Designing a minibinder against a Methylobacterium NifU homolog

A tyrosine on a loop near the N terminus marks this site, offering both a ring to pack against and a hydroxyl to hydrogen bond with. It belongs to the target, a Methylobacterium NifU homolog involved in Fe-S cluster formation. All structures and binding outcomes here are computed predictions, not measurements.

Target sequence: MLDDIYNARILALAADIPRLGRLPAPAASASKHSKLCGSTVTVDLVTEGDTVTDFAHDVKACALGQAASSLMARHVVGASAEELRGLRETVRRMLKENGPAPEGKFADFAVLAPVRDFKARHASTLLTFDAVVDALDQVAAKTTVKTEAVPA

Starting binder, 94 residues: SEKLRIRKAKRAIRKIVKRRGKTIKVPEYKKTGSKSENAVNFFKDILKEIKKAFKDEKDEDFVFEILDEILDVIQKLLLGEEGEEEVDKKYGLN

Folding the sequences together gives this model.
């Protein structure tokens, strides 16, 4: 039912997206695009160790992509890369494989569960998660190369 | 002005629906709280009208496209998101 998706919480999230814009000096940036709906989400993040310490994004998405991005912006700072990769996989499974909703510190993401019934909307809903993981993978690649590339 | 932007939003919403072969009575925009609260309530009232007008529509993505377009109008004209000029041009509101 459309009421299950366009509920008061989803609409409030889409109406008030935190951290819109770009960071001046991100550790990594990633963009994800859905050709089917024309949505694009670009994320910038800064890390200290494995933890995200700053975040900004440019969100040109449908309401569900906007709500997902709003949730991400509200929870990403202070989360570890491992936690965020786990979050992305949990949400993917919730939508595509009828998996359980996120719990704990990410319990708010459960509001996206009704999207499982609307297959055409899965890709746009997942863009922010895919972009964050991509950016975290870029950071991890830089850290690995930097550590290995400095012989005594 | 806010009054002008509300009038433009209602006009754009009527055009969005009319392009899909239906007509709705666009509900009143009530200023009972914050801009975000008012916009959410306005969209919820519009959703009721869209559900009635398209009750027989079986293509889920068709209805989502209508609602996405309406929400975009509300965000750009009533919530101050970037792109007000693009919306004005798209729906002939100037």
């Amino acid at each position: 039912m459309l009421d299950d998706i366009y509920n008061a919480r989803i609409l409030a999230l889409a109406a008030d997206i935190p951290r819109l814009g770009r960071l001046p000096a991100p550790a990594a940036s990633a963009s994800k695009h859905s050709k089917l709906c024309g949505s694009t989400v670009t994320v910038d993040l800064v890390t200290e160790g494995d933890t995200v310490t700053d975040f900004a994004h440019d969100v040109k998405a449908c309401a569900l992509g906007q709500a997902a991005s709003s949730l991400m912006a509200r929870h990403v700072v202070g989360a570890s890369a491992e936690e965020l990769r786990g979050l992305r996989e949990t949400v993917r499974r919730m939508l595509k494989e009828n998996g359980p909703a996120p719990e704990g510190k990410f319990a708010d993401f459960a509001v996206l569960a009704p999207v499982r019934d609307f297959k055409a909307r899965h890709a746009s809903t997942l863009l922010t998660f895919d972009a964050v993981v991509d950016a975290l993978d870029q950071v991890a690649a830089k850290t690995t190369v930097k550590t290995e590339a400095v012989p005594a | 002005s806010e009054k002008l932007r509300i009038r433009k939003a209602k006009r754009a919403i009527r055009k969005i629906v009319k392009r899909r072969g239906k007509t709705i009575k666009v509900p009143e925009y009530k200023k009972t709280g914050s801009k975000s609260e008012n916009a959410v309530n306005f969209f919820k009232d519009i959703l009721k009208e869209i559900k009635k007008a398209f009750k027989d529509e079986k293509d889920e993505d068709f209805v989502f496209e209508i609602l996405d377009e309406i929400l975009d109008v509300i965000q750009k004209l009533l919530l101050g998101e970037e792109g007000e000029e693009e919306v004005d041009k798209k729906y002939g509101l100037n």

The binder's second helix faces target Asp3, Tyr6 and Leu11, while its third runs from target Phe118 and Arg121 past Tyr6 to Ala14 and Gln66. Each mutant is built on and compared with the reference, meaning the best design so far.

Mutant 1. Q75K replaces a third-helix glutamine that hydrogen bonds to target Gln66 and the Ala14 backbone. The mutant is expected to bind more avidly than the starting design and becomes the reference. Lysine keeps both bonds, though binder Leu79 slips off target Ala15. Its charge may suit the backbone carbonyls at the end of that target helix.

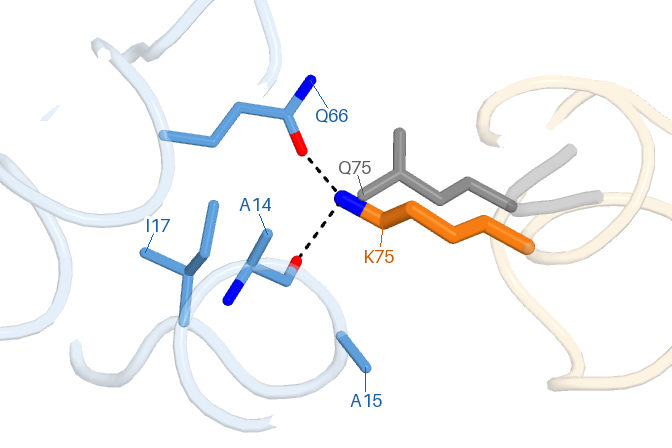
Q75K, with the old side chain gray, the new one orange, and target Ala14, Ala15, Ile17 and Gln66 blue. Only one of the repeated predictions is pictured each time, with dashes for its possible hydrogen bonds; the discussion ignores those that don't recur across predictions.

Mutant 2. K44S shortens a second-helix lysine that only grazes target Ala8 and Leu11. The change is predicted to be neutral for binding and is not kept. Serine still brushes Leu11, and the lysine apparently contributes little.

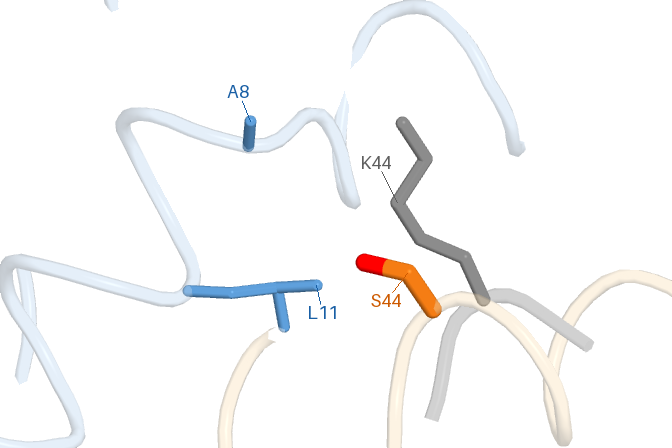
K44S beside target Ala8 and Leu11.

Mutant 3. K44L puts leucine in place of that same lysine at the edge of target Ala8 and Leu11. The modeled complex suggests tighter binding, and the mutation carries forward. Leucine packs against both residues, probably covering a nonpolar patch that lysine and serine hardly use.

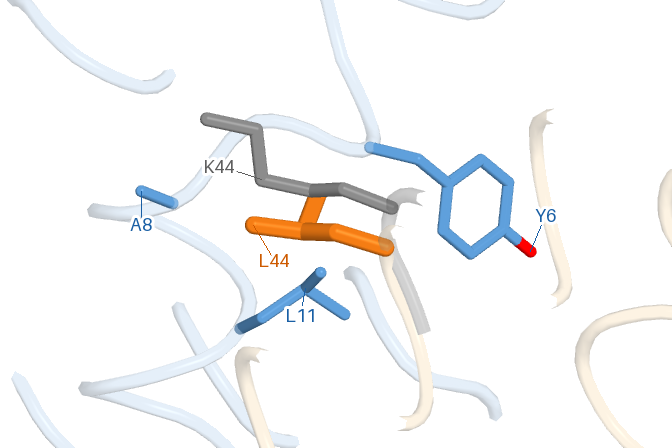
K44L with target Tyr6, Ala8 and Leu11.

Mutant 4. F43E, E60D and D68F come together. Binder Phe43 lies against target Tyr6 and Leu11, and Glu60 against target Phe118. Binder Asp68 hydrogen bonds to target Tyr6 and the Ala63 backbone, touches Cys62 and pairs with Arg121. Predicted binding suffers badly. Glu43 loses Tyr6, Asp60 keeps Phe118, and Phe68 meets target Ala61 and Cys62 with none of the polar bonds. Binder Leu67 and Leu71 lose packing too. Positions 43 and 68 are the likely culprits, but their shares cannot be separated.

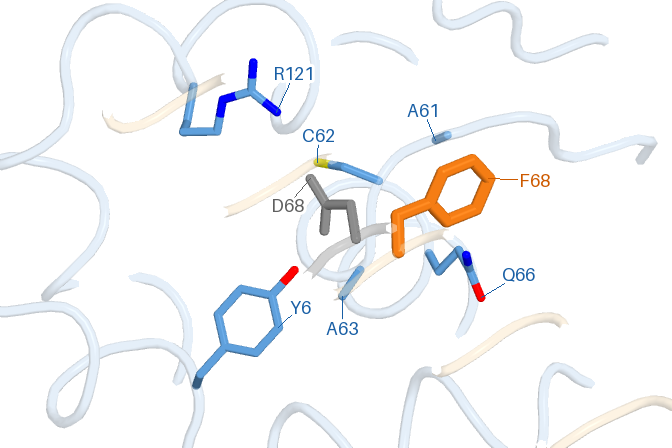
D68F among target Tyr6, Ala61, Cys62, Ala63 and Arg121.

Mutant 5. K75V removes the lysine bonded to target Gln66 and the Ala14 backbone. Compared with the reference, it is predicted to reduce affinity sharply. Valine rests on target Ala15, and binder Leu67 loses target Leu2. The likely cost is that valine's side chain can make neither hydrogen bond.

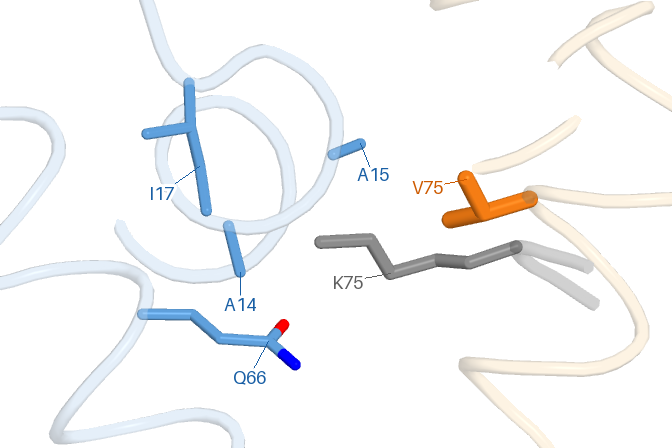
K75V near target Ala14, Ala15 and Gln66.

Mutant 6. F43R replaces the second-helix ring that covers target Tyr6 and Leu11. This mutant is expected to bind far less avidly than the reference. Arginine touches Leu11 and hydrogen bonds to its backbone, but leaves Tyr6. The new bond seems poor compensation for putting a charge where a hydrophobic ring fits.

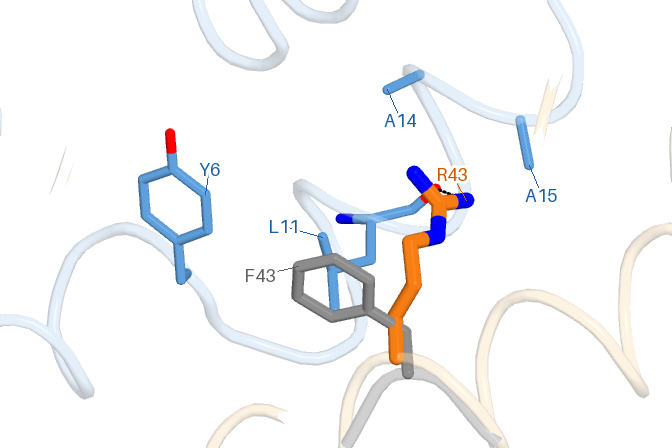
F43R with target Tyr6, Leu11, Ala14 and Ala15.

Mutant 7. E65D shortens a third-helix glutamate in marginal contact with target Arg121. The change is computed to be neutral for binding, so the reference stands. Aspartate forms a salt bridge with Arg121, perhaps a redundant one, since binder Asp61 and Asp68 already pair with it.

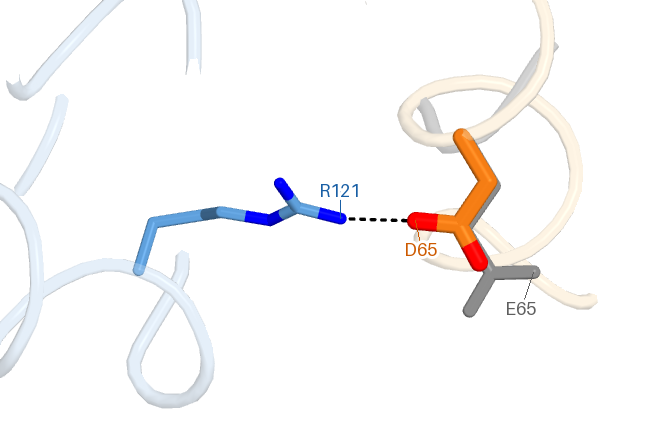
E65D beside target Arg121.

Mutant 8. L47G strips away a second-helix side chain that lightly touches target Leu2, Asp3 and Tyr6. The modeled complex suggests looser binding. Glycine makes no lasting contact, and it may also leave a cavity and destabilize the helix.

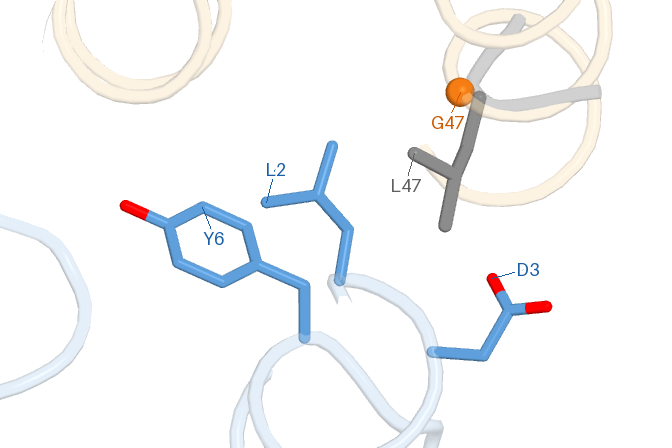
L47G facing target Leu2, Asp3 and Tyr6.

Mutant 9. L79A trims a loop leucine just past the third helix, which in the current reference leans on target Ala15. Predicted binding suffers greatly. Alanine has no stable hold on the target. The penalty is large for so small a contact, so leucine may also support the binder's local structure.

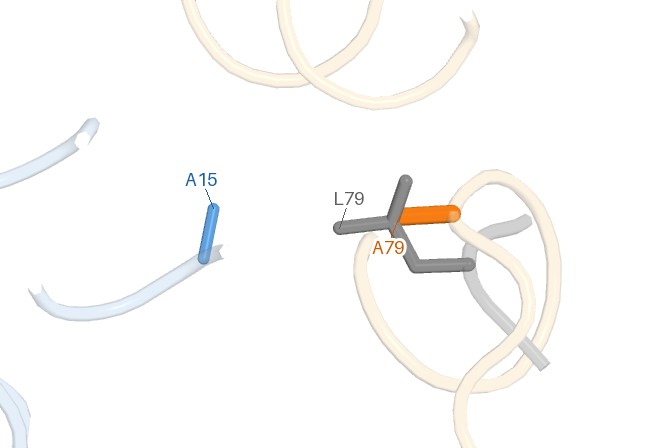
L79A beside target Ala15.

Mutant 10. N38D adds a charge at a second-helix position with no persistent target contact. It is predicted to preserve affinity and is not kept. Aspartate also stays off the interface, and binder Leu67 loses target Leu2 at no apparent cost.

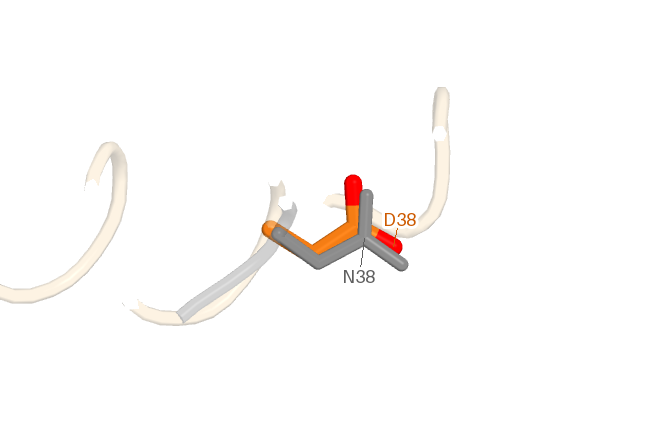
N38D, with no target residue near enough to draw.

Mutant 11. F43V, E60F and D68Y alter the ring on target Tyr6 and Leu11, the glutamate on target Phe118, and the aspartate bonded to target Tyr6, Ala63 and Arg121. The mutant is expected to bind much less avidly. It cannot be placed reliably on the target, so its contacts are unknown. Losing both the position 43 ring and the Asp68 bonds is a plausible cause.

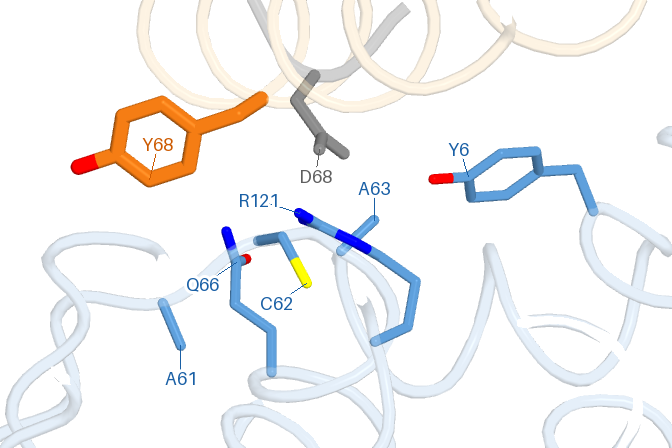
D68Y with target Tyr6, Cys62, Ala63 and Arg121.

Mutant 12. E65F swaps the glutamate skimming target Arg121 for an aromatic ring. The change is predicted to be neutral for binding, and Glu65 stays. Phenylalanine finds no steady partner, while binder Leu67 loses target Leu2 and binder Asp68 loses its Arg121 salt bridge. That bridge may therefore be dispensable.

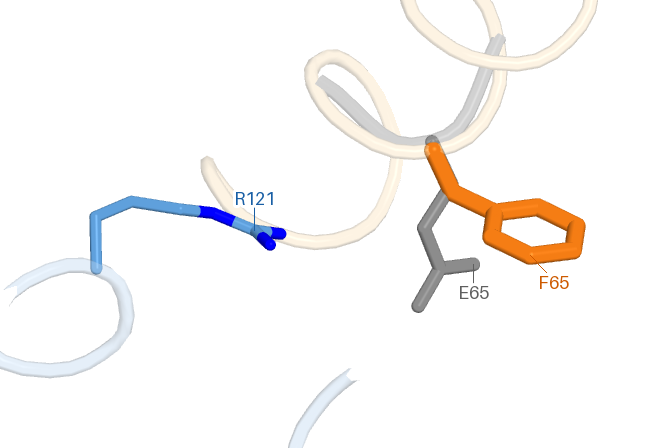
E65F near target Arg121.

Mutant 13. E60D, F64Y and L67V all fall on the third helix. Glu60 touches target Phe118, Phe64 nestles among target Leu2, Ile5, Tyr6, Phe118 and Arg121, and Leu67 meets target Leu2 and Tyr6. The modeled complex suggests weaker binding. The new residues keep these partners except Ile5, but target Tyr6 loses its packing with binder Phe43 and its hydrogen bond with Asp68. The added hydroxyl may crowd the pocket, though no single mutation can be blamed.

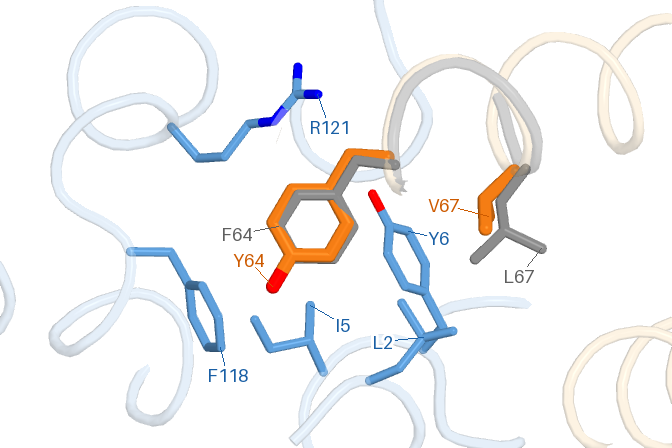
F64Y and L67V against target Leu2, Ile5, Tyr6, Phe118 and Arg121.

Mutant 14. K75Q restores glutamine where lysine bonds to target Ala14 and Gln66. Predicted binding suffers. Glutamine holds only Gln66, and binder Asp68 loses its bond to the target Ala63 backbone. Lysine's reach or charge appears useful here.

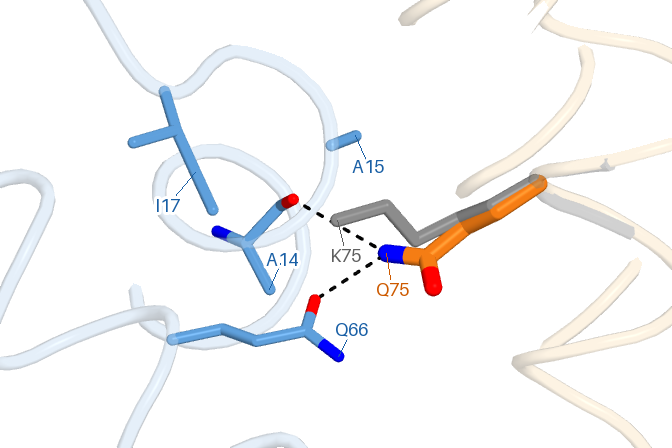
K75Q with target Ala14, Ala15 and Gln66.

Mutant 15. F64M replaces the ring in the pocket formed by target Leu2, Ile5, Tyr6, Phe118 and Arg121. It is predicted to enhance affinity greatly and becomes the reference. Methionine keeps all those neighbors and adds a hydrogen bond from its own backbone to Tyr6, although binder Leu67 loses Leu2. A flexible side chain probably lets the helix settle better than a rigid ring does.

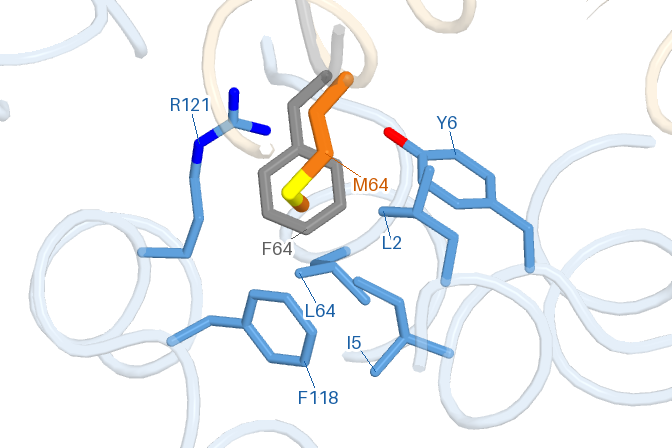
F64M among target Leu2, Ile5, Tyr6, Phe118 and Arg121.

Mutant 16. K75Q, now alongside Met64, again replaces the lysine bonded to target Ala14 and Gln66. The mutant is expected to bind less avidly than the reference. Glutamine keeps both bonds this time, so the contacts do not explain the drop. Lysine's charge may be the common factor.

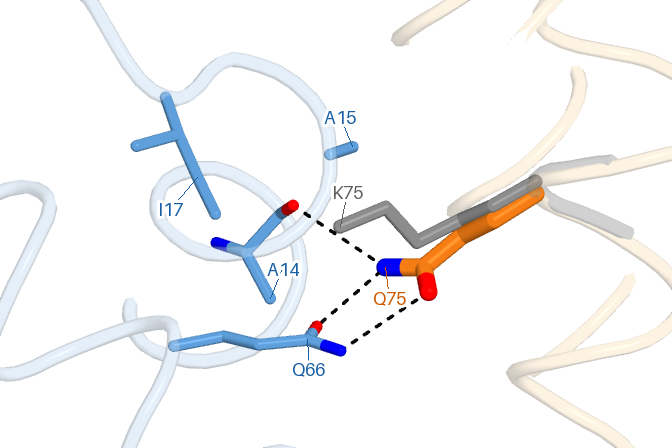
K75Q beside target Ala14, Ala15, Ile17 and Gln66.

Mutant 17. I24V, S36I and E81D change two loop residues with no steady target contact and a second-helix serine that just reaches target Ala15 and Asp16. The combination helps predicted binding, and all three carry forward. Ile36 packs against target Ala12, Ala15 and Asp16, while the loop residues remain unengaged. Binder Val40 gains target Ala8, and binder Lys75 gains target Ala15. Ile36's larger nonpolar surface is the likeliest contributor, but it is not tested alone.

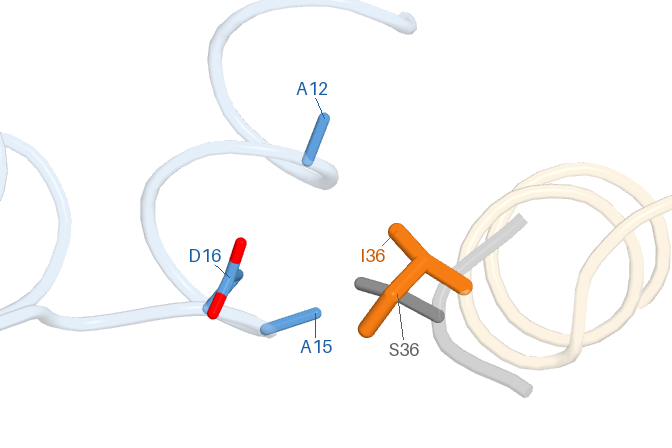
S36I with target Ala12, Ala15 and Asp16.

Mutant 18. D61E lengthens a third-helix aspartate that forms a salt bridge with target Arg121. The modeled complex suggests unchanged binding, so Asp61 stays. Glutamate keeps the bridge and adds packing on Arg121, while binder Glu60 leaves target Phe118, possibly an even trade.

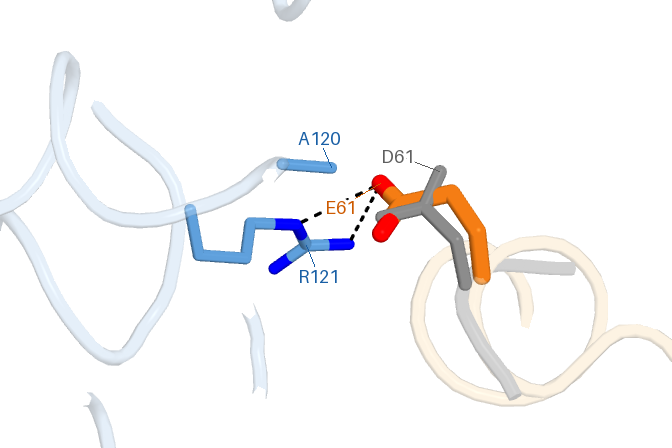
D61E near target Ala120 and Arg121.

The best design overall is mutant 17, carrying I24V, S36I, K44L, F64M, Q75K and E81D. It is predicted to bind far better than the start, with a confidently modeled interface.

Final sequence: SEKLRIRKAKRAIRKIVKRRGKTVKVPEYKKTGSKIENAVNFFLDILKEIKKAFKDEKDEDFVMEILDEILDVIKKLLLGDEGEEEVDKKYGLN

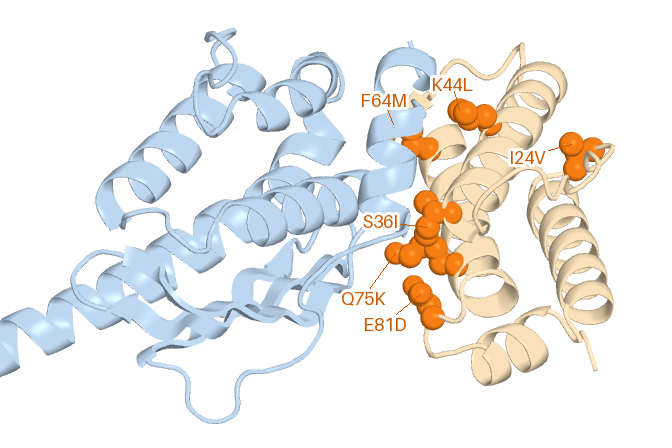
The final complex, with the target pale blue, the binder pale orange and side chains that differ from the start as orange spheres.

The predictions favor a binder that surrounds target Tyr6, with phenylalanine at binder position 43, flexible methionine at 64, and aspartate at 68 hydrogen bonding to that tyrosine and the target Ala63 backbone. Asp68's importance is inferred, since it only changes alongside other residues. Along the target helix from Ala8 to Ala15, they favor nonpolar binder side chains: Leu44, Leu79 and probably Ile36, with Val40 packing beside them. Binder position 75 prefers lysine to glutamine for engaging target Ala14 and Gln66, and either acid serves at 61, opposite target Arg121. Binder positions 38 and 65 tolerate the mutations tried. The predictions argue against a charge at 43, valine at 75, and cutting back the leucines at 47 or 79, and they suggest caution with aromatic rings at 68.